Q: The target is bacterial muconolactone Delta-isomerase: MLFHVRMDVHLPHDLDPDVRADTVAREKAYSQRLQRAGKWPHLWRIAGEYSNISVFDVDSADELHDLLSALPLFPHMTIKVTPLATHPSKVTDALV

The starting binder is: GNPARMVMIGGLTAIPESENEFRYLEVGPDGKNREISKKEFIKKFKEVRKEDEEYFKGSELEKMSDKEISKLSSKELFDLLSKLVSR

This is the structural model for those sequences.
Amino acid sequence: MLFHVRMDVHLPHDLDPDVRADTVAREKAYSQRLQRAGKWPHLWRIAGEYSNISVFDVDSADELHDLLSALPLFPHMTIKVTPLATHPSKVTDALV
Amino acid sequence: GNPARMVMIGGLTAIPESENEFRYLEVGPDGKNREISKKEFIKKFKEVRKEDEEYFKGSELEKMSDKEISKLSSKELFDLLSKLVSR
Repeated sequence: MLFHVRMDVHLPHDLDPDVRADTVAREKAYSQRLQRAGKWPHLWRIAGEYSNISVFDVDSADELHDLLSALPLFPHMTIKVTPLATHPSKVTDALV
Repeated sequence: GNPARMVMIGGLTAIPESENEFRYLEVGPDGKNREISKKEFIKKFKEVRKEDEEYFKGSELEKMSDKEISKLSSKELFDLLSKLVSR
């Protein structure tokens, strides 16, 4: 199942630099594991913001919730999830 | 259906099950989700709004009193949360 996900990050300005670096490093490692597993096929920076537009490919909304709430940055995030379906006008790439 | 729409903010989650039915969840101290009532969600949301003032600045939810927030229907609350995270 495909889900469009927007995440906005709100880190404290005075966060200890070592704590910030550790959290960001754990976030990166976690997100890359999900991407390599095929669960997170699209991840894009919203230009000018500490935010992303993502697409997740998971088996259920409950799985998606578990994966998102396990993000190291989750306590500092707001997230909007929108399920995706096949659009009737989508061009199908028929194999020739 | 479409049970998979959700808004997550400050460890809180709102999920529409239908036009008039909603699930509310929080992340517990063990990192696992648990269902909470609408009343408990609103109580905790007021704290999230207070703690993250900069994020809410300029929103309709910033301008509402605690009493006005408590009077929102689940649909009204979800629509405002969805608008907030979509701006």

A: The structures and effects described here come from a prediction model, not measurements, and real binding may differ.

Q: What happens when binder tyrosine 55 goes to glutamate and arginine 87 to tyrosine?

A: Predicted binding is weaker. Loop residue Tyr55 rests against target His10 and Thr78, while Arg87 only grazes target Arg6. The variant has no reliable placement, and neither swap can be blamed alone.

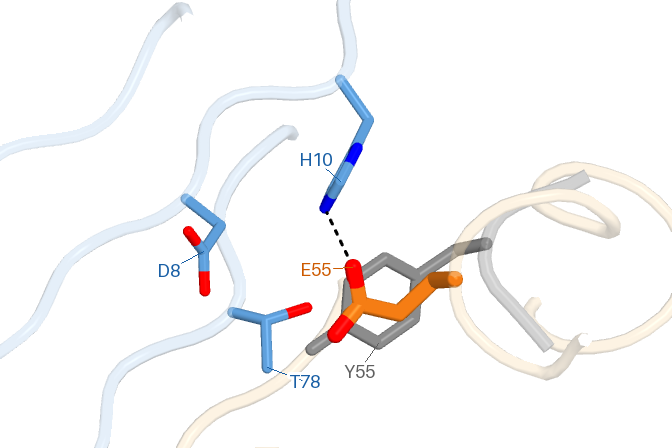
Tyrosine 55 to glutamate near target Asp8, His10 and Thr78, with the old side chain gray, the new one orange and target residues blue. Only one of the repeated predictions is pictured each time, with dashes for its possible hydrogen bonds; the text follows the consensus of the predictions, so the two can differ.

Q: And valine 27 to isoleucine, in the binder's third strand?

A: This weakens predicted binding. Val27 touches target Phe74, but with isoleucine the complex becomes uncertain. Extra bulk on a side chain branched near the backbone may fit poorly.

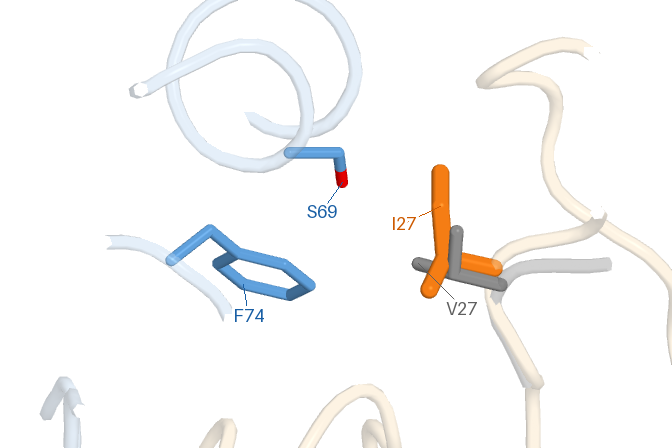
Valine 27 to isoleucine near target Ser69 and Phe74.

Q: What about valine 7 to alanine, in the first strand?

A: Binding is predicted to weaken, with no dependable pose. Val7 hardly reaches target Ile79, so contacts explain little; alanine may support the strand less well.

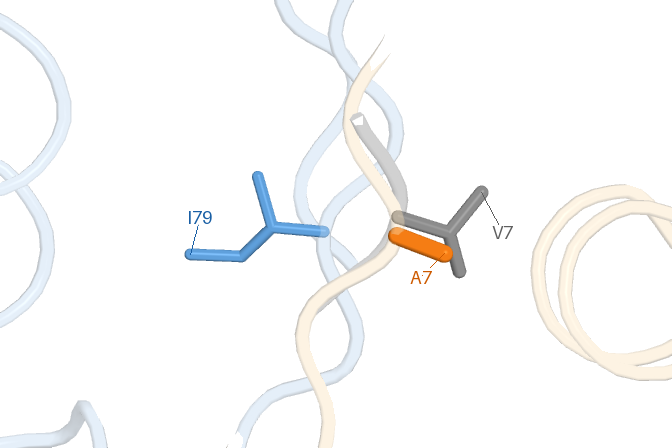
Valine 7 to alanine near target Ile79.

Q: Suppose arginine 5 goes to isoleucine and methionine 8 to arginine?

A: The pair gives weaker predicted binding and an unsettled complex. In the baseline, loop residue Arg5 meets target Pro83. Met8, in the first strand, nestles among target His65, Leu68, Phe74 and Ile79, and hydrogen-bonds to Ile79 backbone to backbone. A charge probably suits that greasy patch badly, though the swaps are not separated.

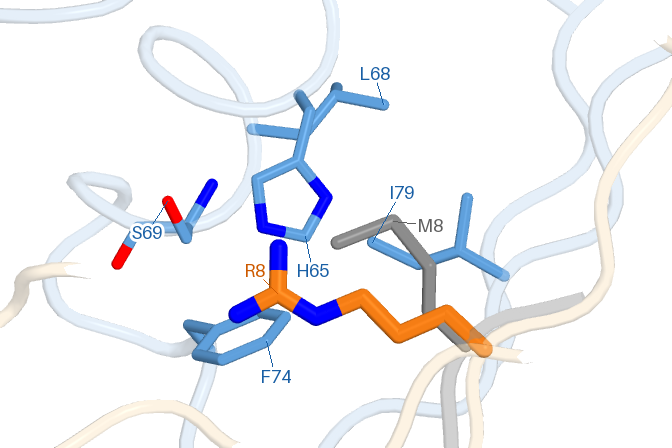
Methionine 8 to arginine, overlaid on the baseline pose, near target His65, Leu68, Ser69, Phe74 and Ile79.

Q: How about tyrosine 55 to glutamate with valine 85 to glutamate?

A: Predicted binding is weaker, and the placement is doubtful. Tyr55 and Val85, in the third helix, both lie against target Thr78, with Val85 also reaching target Lys80. Either carboxylate might be costly to shield from water there.

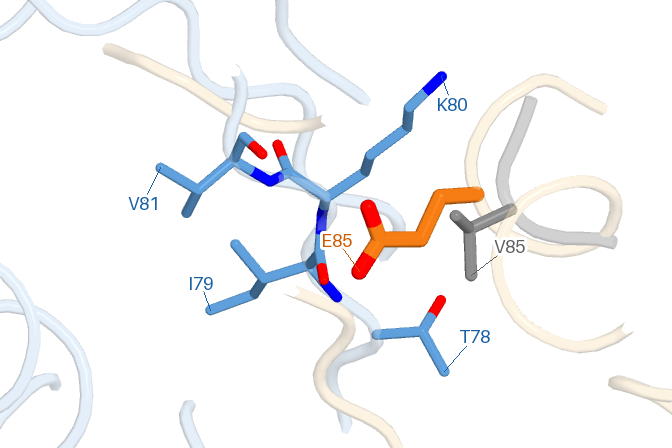
Valine 85 to glutamate, overlaid on the baseline pose, near target Thr78, Ile79, Lys80 and Val81.

Q: And tyrosine 55 to leucine?

A: Predicted binding is about the same, so the baseline stays. Leucine keeps target His10 but loses Thr78, while binder Met6 gains target Ala61. The aromatic ring seems dispensable.

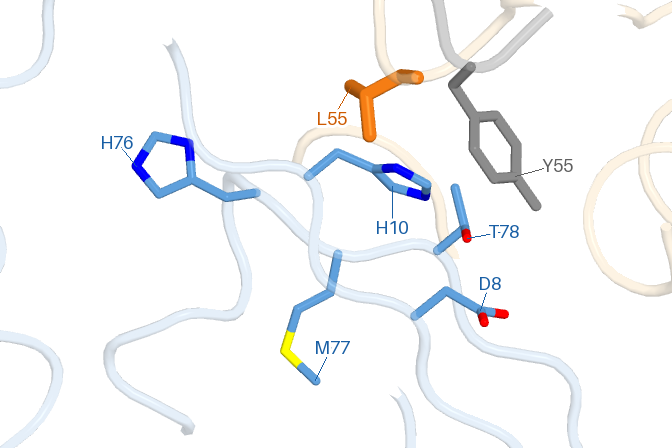
Tyrosine 55 to leucine near target Asp8, His10, His76, Met77 and Thr78.

Q: What of arginine 23 to methionine with asparagine 33 to glutamine?

A: Together they weaken predicted binding and leave the pose unresolved. Arg23, in the third strand, only brushes target Asp62; Asn33, in the fourth, hydrogen-bonds to target His65 and Asp66. A longer amide could misalign those bonds, but losing the arginine may also matter.

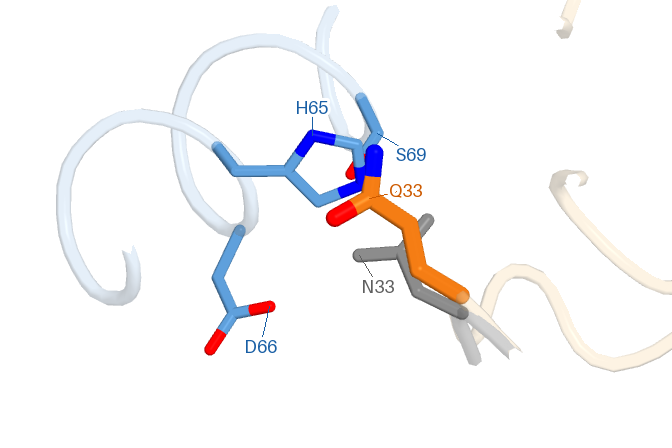
Asparagine 33 to glutamine, overlaid on the baseline pose, near target His65, Asp66 and Ser69.

Q: What does arginine 5 to glutamate do?

A: Predicted binding is stronger, and this becomes the baseline. The side chain leaves target Pro83 for a salt bridge with target Lys80, which loses its hydrogen bond to binder Ser86. The charge pairing plausibly helps in this setting.

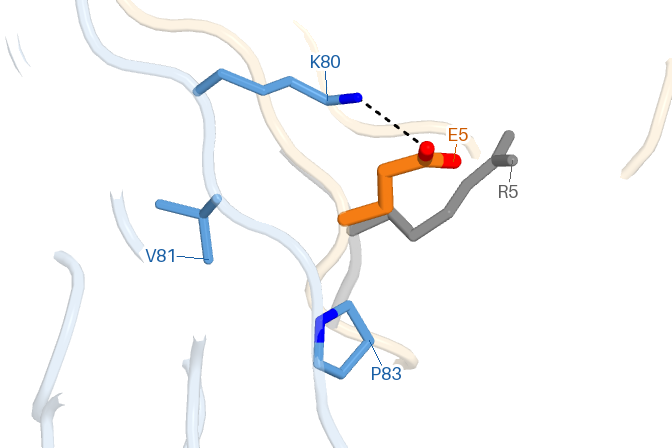
Arginine 5 to glutamate near target Lys80, Val81 and Pro83.

Q: And serine 82 to aspartate, in the third helix?

A: Predicted binding is essentially unchanged, so the swap is not kept. Contact with target Lys80 becomes a salt bridge, but binder Tyr55 loses a hydrogen bond to target Asp8, and binder Val85 leaves target Arg6. These changes may cancel.

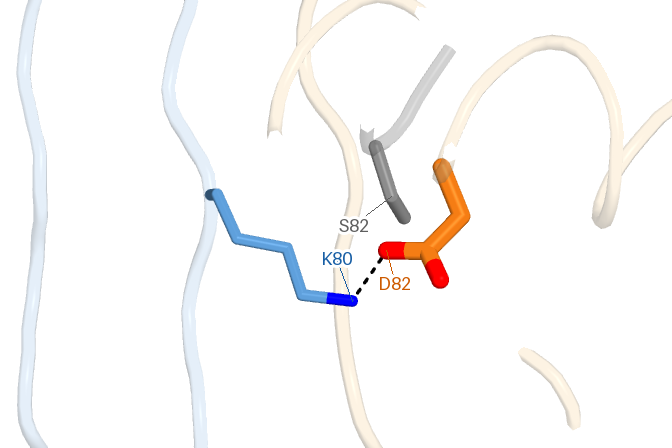
Serine 82 to aspartate near target Lys80.

Q: What about glutamate 5 to phenylalanine?

A: That makes predicted binding weaker. The ring lies against target Lys80 and Val81, and binder Ser86 regains its bond to Lys80, but apparently this does not make up for the lost salt bridge.

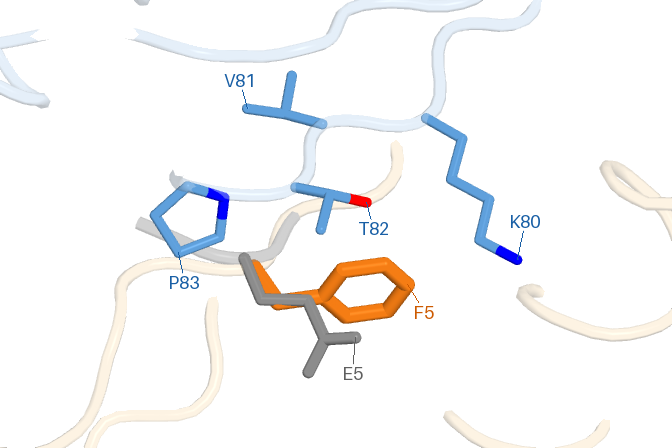
Glutamate 5 to phenylalanine near target Lys80, Val81, Thr82 and Pro83.

Q: How does valine 27 to leucine fare?

A: It strengthens predicted binding and joins the baseline. Leucine contacts target Phe74 as valine does, while binder Leu25 slips off target His65. The contacts alone don't explain the gain; branching farther from the backbone may fit better than valine or isoleucine does.

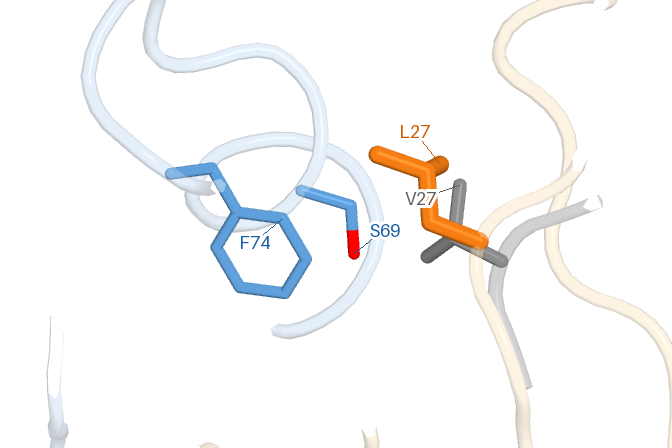
Valine 27 to leucine near target Ser69 and Phe74.

Q: And isoleucine 9 to tyrosine?

A: Predicted binding is much weaker, with no trustworthy arrangement of the chains. Ile9 sits against target Thr78, in the binder strand that pairs with the target's backbone. A large ring may crowd that pairing.

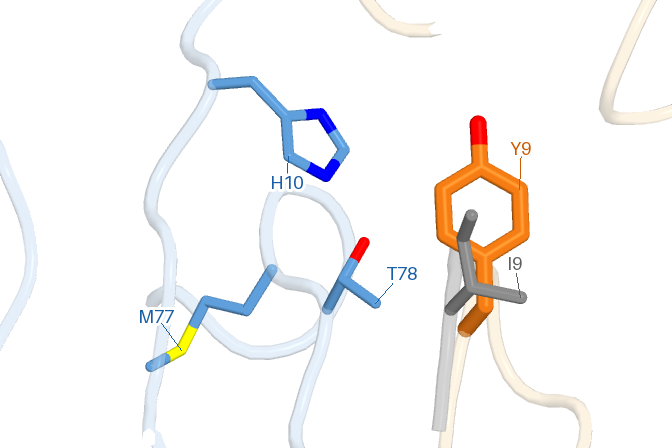
Isoleucine 9 to tyrosine near target His10, Met77 and Thr78.

Q: What about serine 82 to asparagine?

A: The prediction is for weaker binding. Both side chains hydrogen-bond to target Lys80, but binder Tyr55 leaves target Asp8, and binder Val85 loses its contact and backbone hydrogen bond with target Arg6. The amide may displace its neighbors without aspartate's compensating charge.

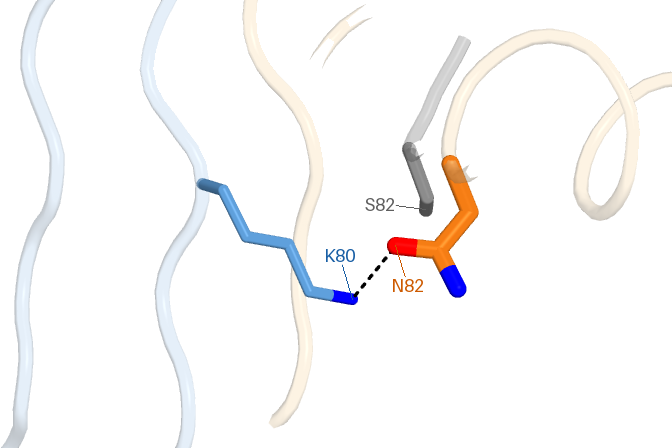
Serine 82 to asparagine near target Lys80.

Q: And leucine 25 to phenylalanine, in the third strand?

A: Predicted binding is much stronger, making this the baseline. Leucine scarcely reaches target His65, whereas phenylalanine settles against it, and binder Asn33 gains a hydrogen bond to that histidine. Covering His65 seems to outweigh the contacts lost between binder Tyr55 and target Asp8, and between binder Ser82 and target Lys80.

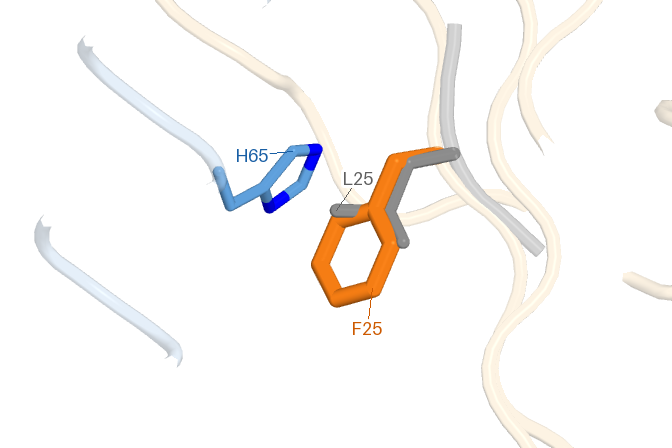
Leucine 25 to phenylalanine near target His65.

Q: Suppose isoleucine 15 goes to histidine and leucine 27 to glutamate?

A: Predicted binding becomes far weaker, and the binder finds no clear position. In the baseline, Ile15, in the second strand, touches target His65, and Leu27 meets target Phe74. Both swaps make nonpolar contacts polar, so either could be responsible.

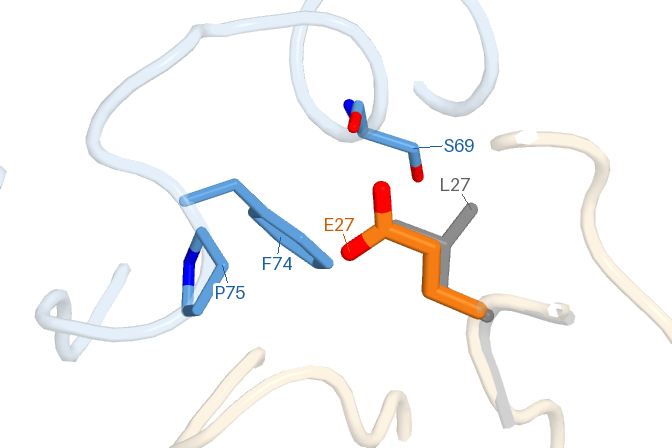
Leucine 27 to glutamate near target Ser69, Phe74 and Pro75.

Q: What about proline 3 to alanine with glutamate 5 to arginine?

A: Predicted binding is stronger, and both enter the baseline. Loop position 3 makes no consistent target contact before or after. Arg5 trades the salt bridge with target Lys80 for target Pro83, while binder Ser86 bonds to Lys80 and binder Tyr55 regains target Asp8. The salt bridge is thus not essential. Removing proline may relax the loop, but neither swap is isolated in this baseline.

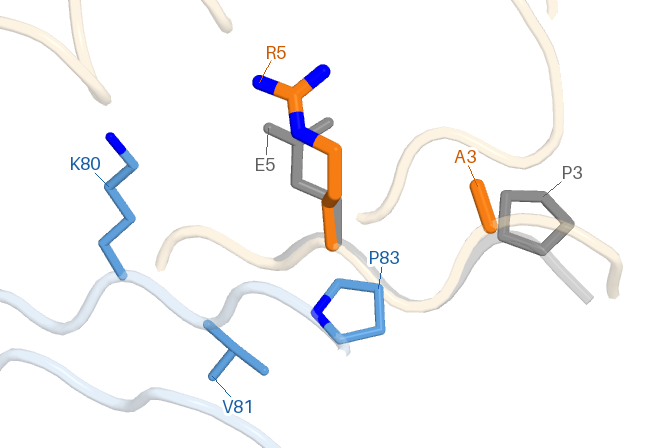
Glutamate 5 to arginine, made with proline 3 to alanine, near target Lys80, Val81 and Pro83.

Q: And glycine 1 to serine with glycine 10 to phenylalanine?

A: This variant has stronger predicted binding and is kept. Position 1 has no lasting target contact either way. Loop residue Phe10 retains glycine's backbone hydrogen bond to target Met77 and adds a ring against target His10, His76 and Thr78. Elsewhere, binder Met6, Ile15 and Ser86 gain contacts with target Leu64, His65 and Arg6, respectively, while binder Asp52 and Tyr55 lose hydrogen bonds to target His10 and Asp8. The ring is the likelier contributor, though it is not tested alone.

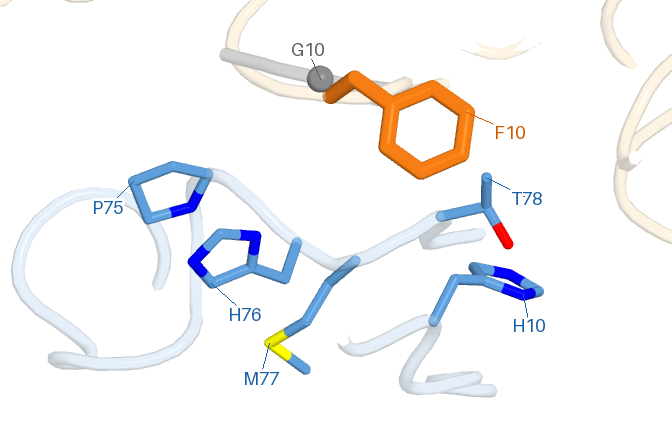
Glycine 10 to phenylalanine near target His10, Pro75, His76, Met77 and Thr78.

Q: Which design is best overall?

A: That last variant, with a confidently modelled interface and far stronger predicted binding than the start. It carries Ser1, Ala3, Phe10, Phe25 and Leu27, with Arg5 restored: SNAARMVMIFGLTAIPESENEFRYFELGPDGKNREISKKEFIKKFKEVRKEDEEYFKGSELEKMSDKEISKLSSKELFDLLSKLVSR

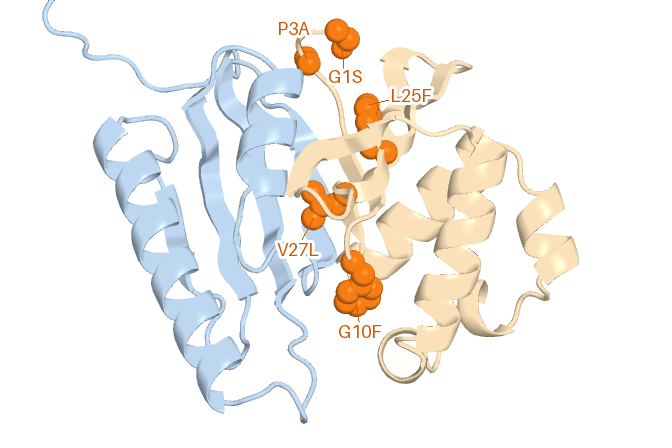
The final complex, with the target pale blue, the binder pale orange and side chains that differ from the start as orange spheres.

Q: What does this target want from a binder?

A: The predictions favor backbone pairing of binder positions 6, 8 and 10 with target Val81, Ile79 and Met77, surrounded by well-fitted nonpolar side chains. Binder Met6 and Met8 cover the hydrophobic surface that includes target Leu64, Leu68 and Ile79. Target His65 suits an aromatic ring at binder position 25, alongside Ile15 and hydrogen bonds from Thr13 and Asn33. Target Phe74 favors leucine at binder position 27. Around target His10 and Thr78, the best design places Ile9, Phe10, Tyr55 and Val85, with leucine tolerated at 55.

The predictions argue against tyrosine at binder position 9, alanine at 7, isoleucine at 27 and asparagine at 82. Charges at the nonpolar positions 8, 27, 55 and 85 also look unfavorable, although those appear only in paired swaps. A salt bridge to target Lys80 is optional, with its predicted value depending on the surrounding contacts.